Nanobody substitutions against ribosome-binding factor A

The target is ribosome-binding factor A from Psittacicella (possibly just one domain of it), a bacterial protein that helps the small ribosomal subunit mature. The site is mostly helical, with a few loop residues, and mixes hydrophobic, polar and charged side chains.

Target sequence: MQKNFKRSDRVASEIQKQLSIILQREINANEYGLISVNKIEISPDLMYVKAFVSFLDLGNSNLLSTEEKLKHLSKQTPYIRSLLSKSVKLRVVPEIRFIHDDSADKLDHMNRLIKSINKTA

Starting nanobody (VHH, 119 residues): EVQLVESGGGLVQPGGSLRLSCAASGFYDDDYSMSWVRQAPGKGLEWVATISGDGDVTDYVDSVKGRFTISRDNAKKSLYLQMNSLRAEDTAVYYCAKGAFPPRSGESRGQGTLVTVSS

Predicted structure:
């Protein structure tokens, strides 16, 4: 049990590491903000990956919405997958889908709501 | 920071060929991908092609596959786009850019080189 790490957990951890390196290298943070790969979900057959990402705005204003940034990232997914295949030692590299992780946005919304209640009270 | 200068644009007839060049100066790192993007009159930026730092991985927008070839020479800090079988819809200002993603603004690309495909 313990020596038999789920292969999916090890693959997911390695994909998260390599994908983070690739995205930080390939995305200009001053234009797109800092991208973070927050979580990887991998199918049991190791063929499909959901990569949950968020963007932290840096420097410039929000010229692109988060939805537009995700669209650009999604259009480049085949290229990113090809880079990942060179970095990860797998027989078959999974299909990748990028999903916006809105957990930070939900926390920000809750914080703003808390502040608005305090100011009104 | 890298400075990029595009060249090689011009007027060609449909079916013609052009070779675009992009000279990089300043900070140049062969770990980063490089891209060509284009902007047709009155339209937004369209990604055209990307090449990996070592040159081994390439990708193209479907409309140019089989006609355009991206390449790089890291010793010369140069990026190229060989454009064959040009069509009227390829008319655009072509820009090179660092990385795999189109720039959000003009700050991260060169001034561009105009390609006009017209009878």
């Amino acid at each position: 049990m313990q020596k038999n790490f789920k292969r999916s957990d090890r693959v997911a951890s390695e994909i998260q590491k390599q994908l983070s390196i690739i995205l930080q290298r390939e995305i200009n943070a001053n234009e797109y903000g800092l991208i973070s790969v927050n979580k990887i979900e991998i199918s049991p057959d190791l063929m499909y990956v959901k990569a949950f990402v968020s963007f932290l705005d840096l420097g410039n204003s929000n010229l692109l919405s988060t939805e537009e940034k995700l669209k650009h990232l999604s259009k480049q997914t085949p290229y990113i997958r090809s880079l990942l295949s060179k970095s990860v030692k797998l027989r078959v590299v999974p299909e990748i889908r990028f999903i916006h992780d809105d957990s930070a946005d939900k926390l920000d919304h809750m914080n703003r709501l808390i502040k608005s209640i305090n100011k009104t009270a | 920071e890298v400075q990029l200068v595009e060249s090689g644009g011009g007027l060609v007839q449909p079916g013609g060929s052009l070779r675009l060049s992009c000279a990089a100066s300043g900070f140049y790192d062969d770990d980063y991908s490089m891209s060509w993007v284009r902007q047709a009159p009155g339209k937004g930026l369209e990604w055209v092609a990307t090449i990996s730092g070592d040159g081994d991985v390439t990708d193209y927008v479907d409309s140019v596959k089989g006609r355009f070839t991206i390449s790089r020479d890291n010793a010369k800090k140069s990026l190229y786009l060989q454009m064959n079988s040009l069509r009227a819809e390829d008319t655009a200002v072509y820009y090179c850019a660092k990385g795999a993603f189109p720039p959000r603004s003009g700050e991260s690309r060169g001034q561009g080189t105009l390609v006009t495909v017209s009878s």

All structures here are models, and every effect on binding comes from a computed interface score rather than a measurement. Numbering is sequential along each chain, not an antibody scheme.

At the start, the binder's CDR1 lies by target R25 and E26, CDR2 covers the helix carrying target Y79 and K86, and CDR3 reaches across target I27, E31, Y32, H72 and Q76. Substitutions are always in the binder, and each variant is compared with the parent sequence, meaning the best design so far.

1. V57S/D59L changes two CDR2 residues that rest on target Y79, with V57 also touching target S82, L83 and K86. The variant is a poorer predicted binder. S57 hydrogen-bonds to target S82 and K86, and L59 lies against Q76 and Y79, but the L83 contact and binder D56's salt bridge to K86 disappear. The new contacts apparently do not repay those losses.

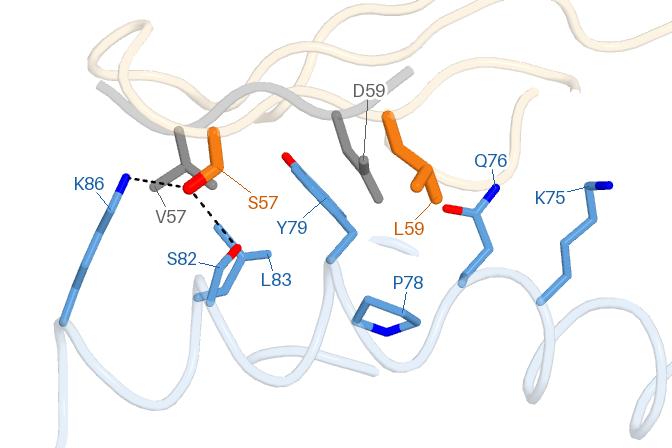
V57S/D59L near target Q76, Y79, S82, L83 and K86, with old side chains gray, new ones orange and target residues blue. Throughout, dashed lines are the polar contacts of just the one model drawn; the text counts only contacts that most of the models share.

2. I51D replaces a CDR2 isoleucine that only grazes target Y79. Computed binding goes down sharply, and no reliable complex can be modelled. This isoleucine usually points into a nanobody's core, so a buried charge may be unsettling CDR2.

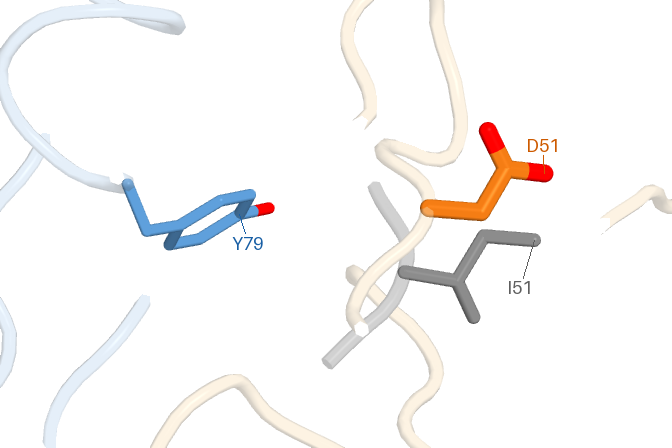
I51D beside target Y79.

3. G99A/A100V enlarges two CDR3 residues. G99 skims target E26, while A100 makes backbone hydrogen bonds to target E26 and Q76 and sits against E26 and Y79. The pair is predicted to be very harmful. The binder cannot be placed with confidence; crowding is a plausible cause, though either substitution could be responsible.

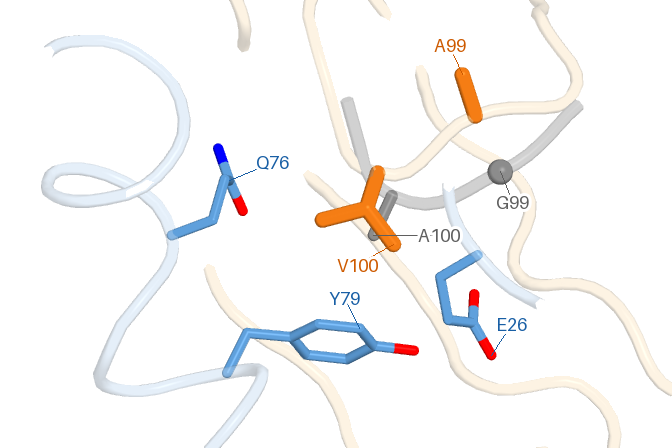
G99A/A100V with target E26, Q76 and Y79.

4. D54R/D56E alters the two CDR2 aspartates that form salt bridges with target K86. By the score, the result is inferior. R54 finds no lasting contact and E56 hardly reaches K86, while backbone hydrogen bonds from binder A100 and P102 also drop out. A positive side chain probably makes a poor neighbor for this lysine.

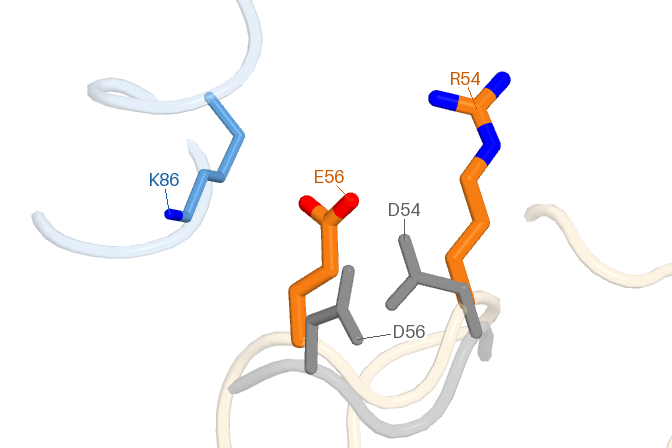
D54R/D56E around target K86.

5. Y32F/P103V removes the hydroxyl from binder Y32, which leans on target R25, and replaces a CDR3 proline that brushes target E31. Computed binding goes down. F32 keeps the R25 contact, and V103 meets target E31, L64 and H72, but binder F101 loses target E26 and H72, and A100 loses its hydrogen bond to Q76. Gains at one loop position may come at its neighbors' expense.

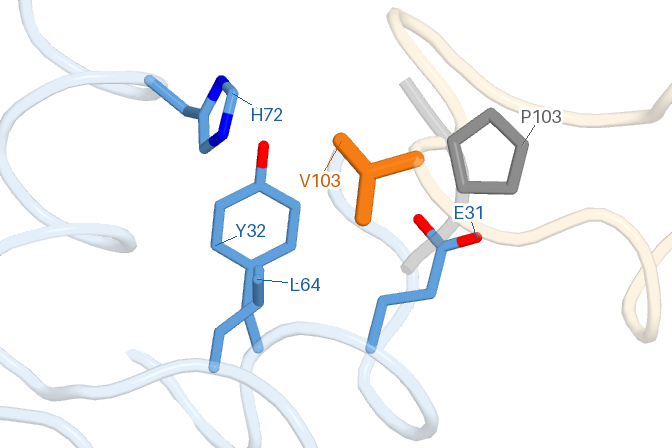
P103V among target E31, Y32, L64 and H72.

6. D54E/P103A lengthens an acid paired with target K86 and swaps the proline near target E31 for alanine. This is predicted to be harmful. E54 keeps the salt bridge and A103 gains a backbone hydrogen bond to E31, yet binder D59, A100 and F101 lose contacts with target Y79, Q76 and H72, respectively. The echo of variant 5 suggests that proline helps shape CDR3, although neither variant isolates it.

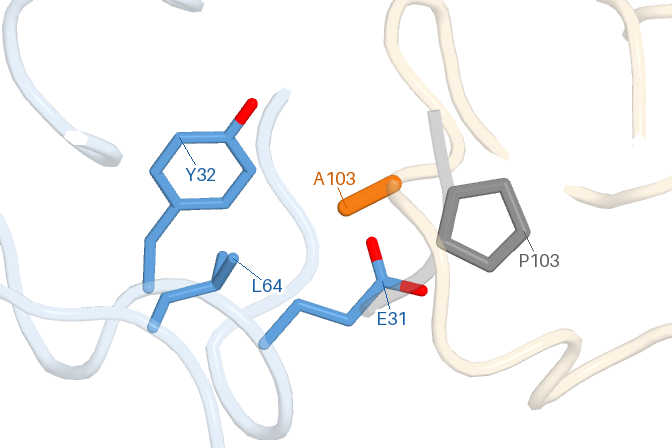
P103A with target E31, Y32 and L64.

7. S105W puts a large aromatic in place of a CDR3 serine in marginal contact with target E31. Computed binding stays about level. W105 bonds to E31 through its backbone, while hydrogen bonds from binder P102 to target Y32 and from binder S108 to target N28 vanish. The changes may simply cancel, and the parent sequence is kept.

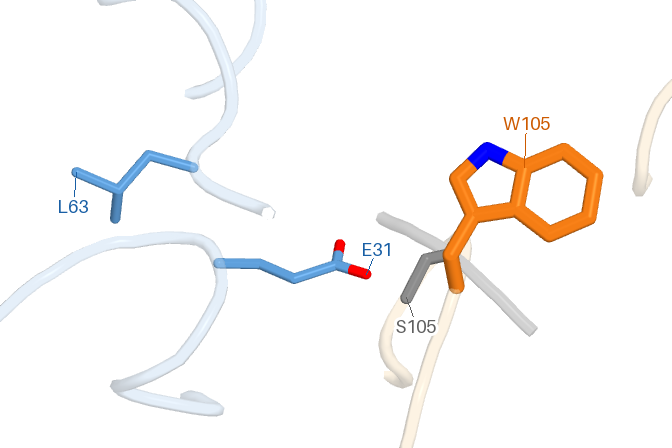
S105W near target E31 and L63.

8. S108K replaces a CDR3 serine that hydrogen-bonds to target N28 and E31. The substitution is predicted to be harmless, but brings no gain and is not kept. K108 has no persistent target contact, which suggests that the serine's bonds add little net stability here.

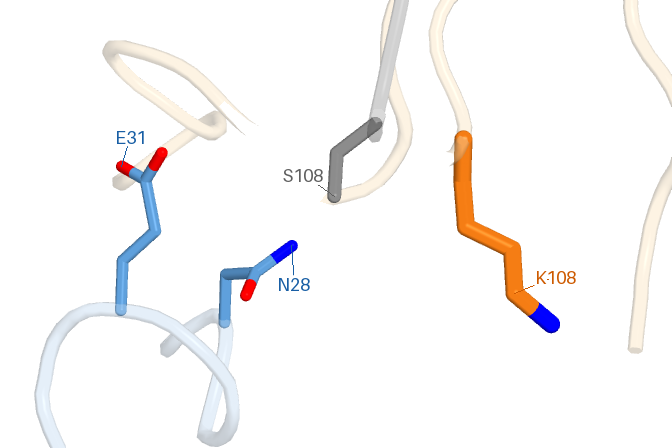
S108K beside target N28 and E31.

9. G99T adds a branched side chain where glycine lightly touches target E26. The variant is far inferior by the score and yields no trustworthy complex. Taken with variant 3, this suggests that the loop needs glycine's small size or its backbone freedom.

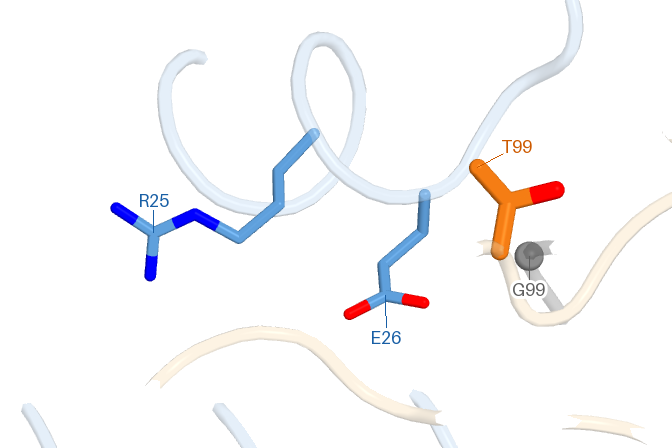
G99T next to target R25 and E26.

10. D30E/F101L changes a CDR1 aspartate with no regular target contact and a CDR3 phenylalanine lodged among target E26, I27, Y32, H72, L73, Q76 and I80. Computed binding goes up, and this becomes the parent sequence. L101 keeps target I27, Y32, L73 and Q76, and binder P103 settles against target E31. Since E30 stays off the target, a better fit of leucine in this largely hydrophobic pocket is the likelier explanation, though the two are not separated here.

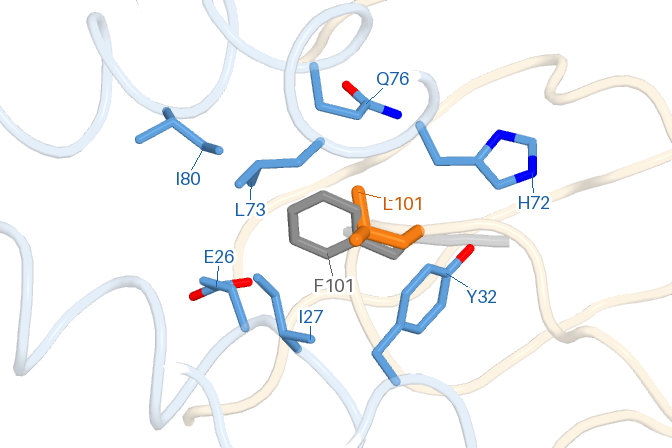
F101L among target I27, Y32, H72, L73, Q76 and I80.

11. D56G/L101F removes an acid paired with target K86 and restores phenylalanine where leucine touches target I27, Y32, L73 and Q76. The result is a much poorer predicted binder. G56 cannot form the salt bridge, and although F101 adds target H72, binder P102 loses target Y32 and H72, and framework W47 loses Q76. Lost charge pairing and a displaced CDR3 could both contribute.

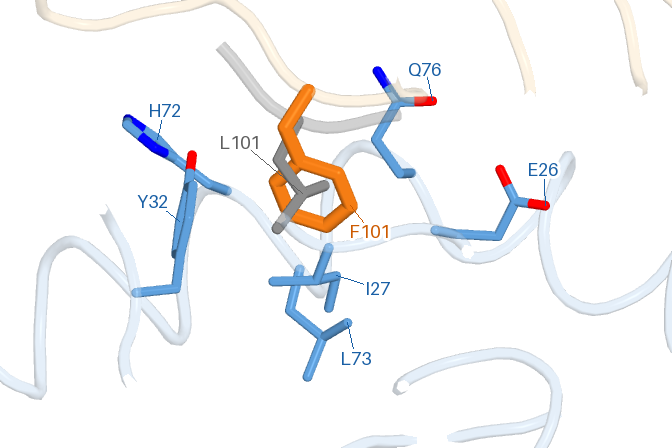
L101F with target I27, Y32, H72, L73 and Q76.

12. P103E/E107L replaces the proline now resting on target E31 and a CDR3 glutamate with no stable target contact. The score ranks this variant as inferior. E103 only grazes target E31 and H72, L107 grazes N30, and binder P102 again loses target Y32 and H72. Repulsion from E31 or a looser loop could explain it.

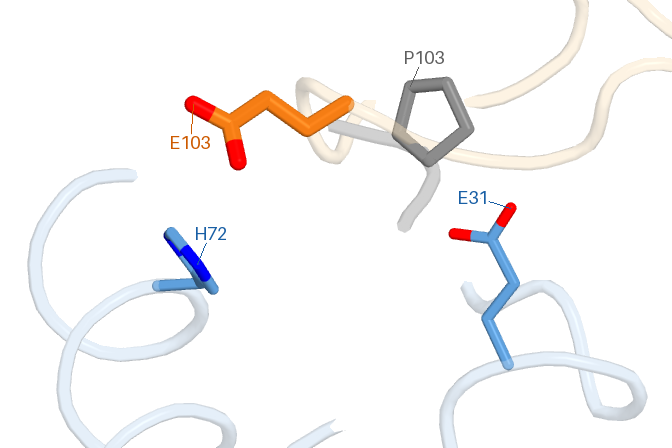
P103E near target E31 and H72.

13. D59G/S108R removes a side chain lying on target Y79 and replaces the serine bonded to target N28 and E31. Computed binding goes down a long way. R108 touches E31 without those hydrogen bonds, G59 nearly leaves Y79, and binder S33 loses its packing on Y79 and its backbone bond to target E26. Since S108K is tolerated on an earlier parent, thinner coverage of Y79 is a reasonable but unproven suspect.

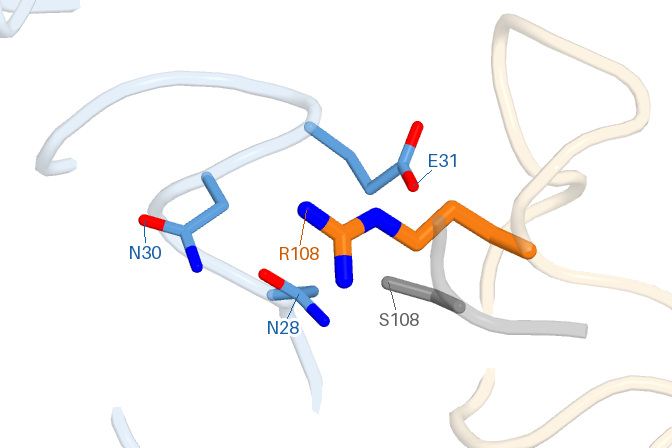
S108R beside target N28, N30 and E31.

14. Y32F/R104K changes binder Y32, by now scarcely touching target R25, and a CDR3 arginine that lies on target L63 and L64 with its backbone bonded to E31. The pair is predicted to be helpful and is carried forward. F32 packs against target I27 and N28, K104 preserves the arginine's contacts, binder T50 gains a hydrogen bond to target Q76, and A100 and L101 pick up target E26 and H72. The interface seems to seat more closely, but neither substitution can take sole credit.

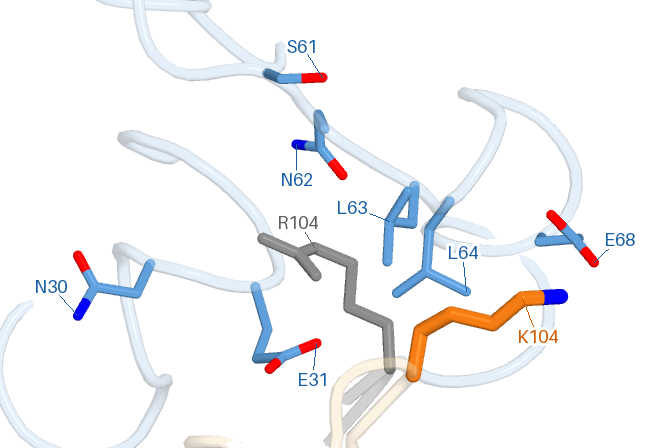
R104K with target E31, L63, L64 and E68.

15. S108Y puts an aromatic ring where serine hydrogen-bonds to target N28 and E31. It gives a poorer predicted binder. Y108 lies against both and bonds to target N30, but binder A100, L101 and P103 lose their packing on target E26, H72 and E31. Unlike flexible lysine, the rigid ring may push CDR3 out of position.

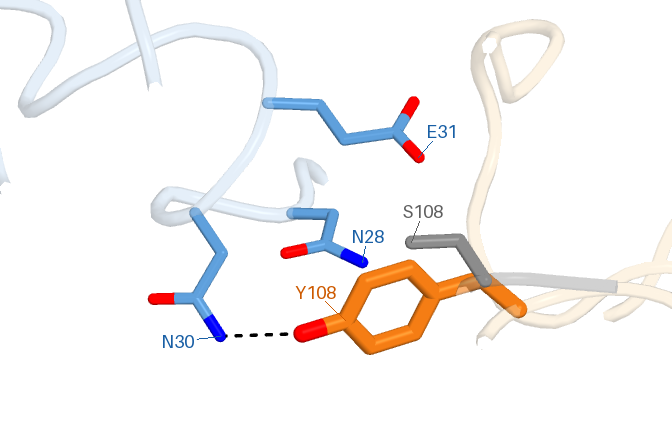
S108Y among target N28, N30 and E31.

16. T58M changes a CDR2 threonine at the fringe of target Y79. The variant is roughly equal by the score, so the parent sequence stands. M58 is just as peripheral, probably because this side chain points away from the interface.

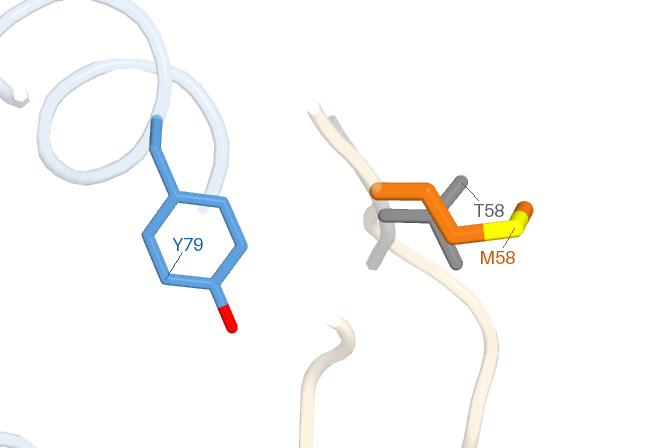
T58M near target Y79.

17. V57R/P103W brings large side chains to the valine against target Y79, S82, L83 and K86 and to the proline against target E31. The combination is predicted to be severely harmful. With no dependable complex to inspect, the cause is a guess: arginine may be repelled by K86, or tryptophan may distort CDR3.

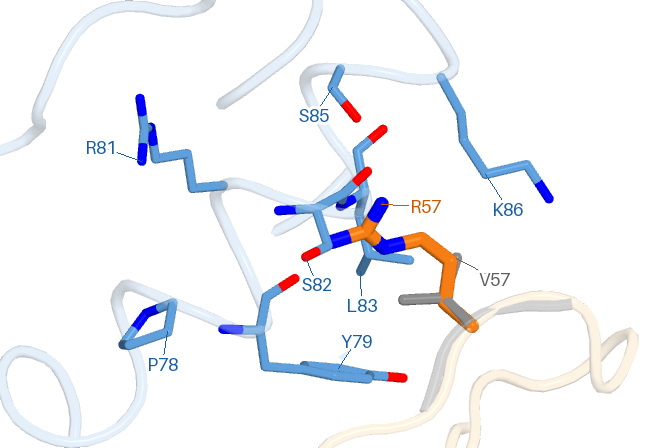
V57R laid onto the earlier design's pose, near target Y79, S82, L83 and K86.

18. L101T/P102N makes two CDR3 residues polar. L101 sits among target I27, Y32, H72, L73 and Q76, while P102 touches H72 and bonds to target Y32 through its backbone. Computed binding goes down steeply, and the model settles on no convincing arrangement. Losing hydrophobic filling and proline's stiffness together probably undermines this anchor.

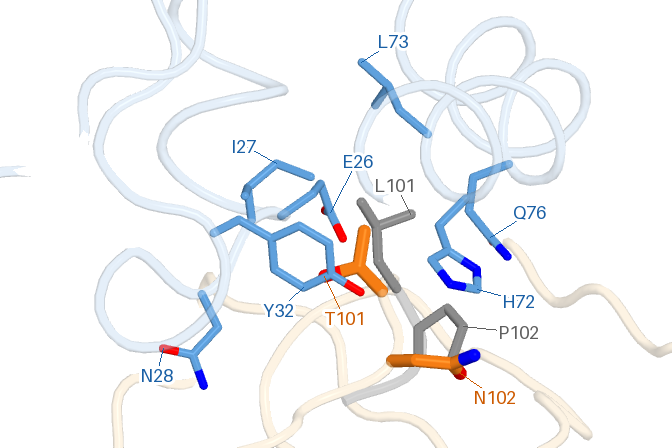
L101T/P102N with target I27, Y32, H72, L73 and Q76.

19. F32M exchanges the CDR1 ring on target I27 and N28 for a flexible side chain. The variant is superior by the score and is adopted. M32 only brushes target R25 through N28, while binder K98 and S105 gain contacts with target N28 and N60, and L101 loses H72. Methionine's own contacts do not explain the gain; it may let neighboring residues settle better.

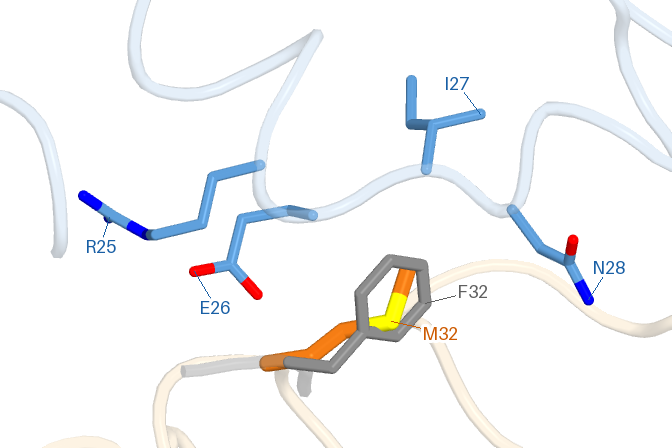
F32M beside target R25, E26, I27 and N28.

The best design is variant 19, which carries D30E/Y32M/F101L/R104K relative to the start. It is a far better predicted binder than the starting nanobody, and its interface is modelled with confidence.

Final sequence: EVQLVESGGGLVQPGGSLRLSCAASGFYDEDMSMSWVRQAPGKGLEWVATISGDGDVTDYVDSVKGRFTISRDNAKKSLYLQMNSLRAEDTAVYYCAKGALPPKSGESRGQGTLVTVSS

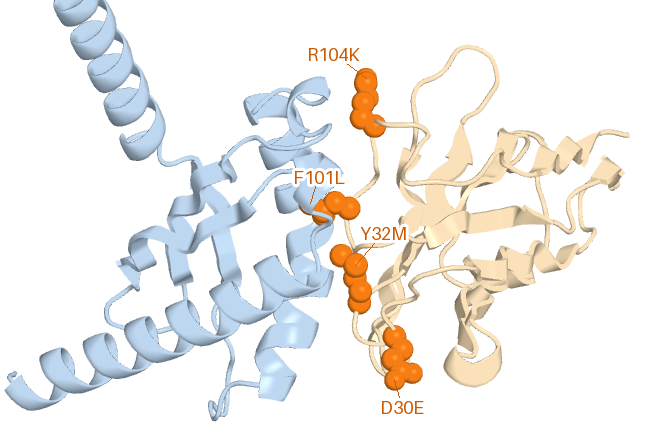
The whole final complex, with the target pale blue, the binder pale orange and side chains that differ from the start as orange spheres.

The predictions favor a CDR3 anchored by a medium-sized hydrophobic residue, L101, among target I27, Y32, L73 and Q76. Before it, they favor small G99 and A100, with the A100 backbone bonded to target E26 and Q76. After it, they favor P102 and P103: every variant replacing either scores worse, although each also carries another substitution. Binder K104 lies on target L63 and L64 and bonds to E31 through its backbone.

On the CDR2 side, the favored pattern keeps binder D54 and D56 paired with target K86 and hydrophobic V57 on target Y79 and L83, with binder S33, T50 and D59 also surrounding Y79. At binder position 32, methionine is preferred to phenylalanine despite touching the target less. T58M, S105W and S108K are each tolerated without predicted benefit.

The models argue against a charge at binder 51, added bulk at 99, polar residues across 101 and 102, tyrosine at 108, and changes that break the salt bridges to target K86. Extra contacts at a substituted position are a poor guide on their own, since several variants that gain them lose others nearby and are poorer predicted binders.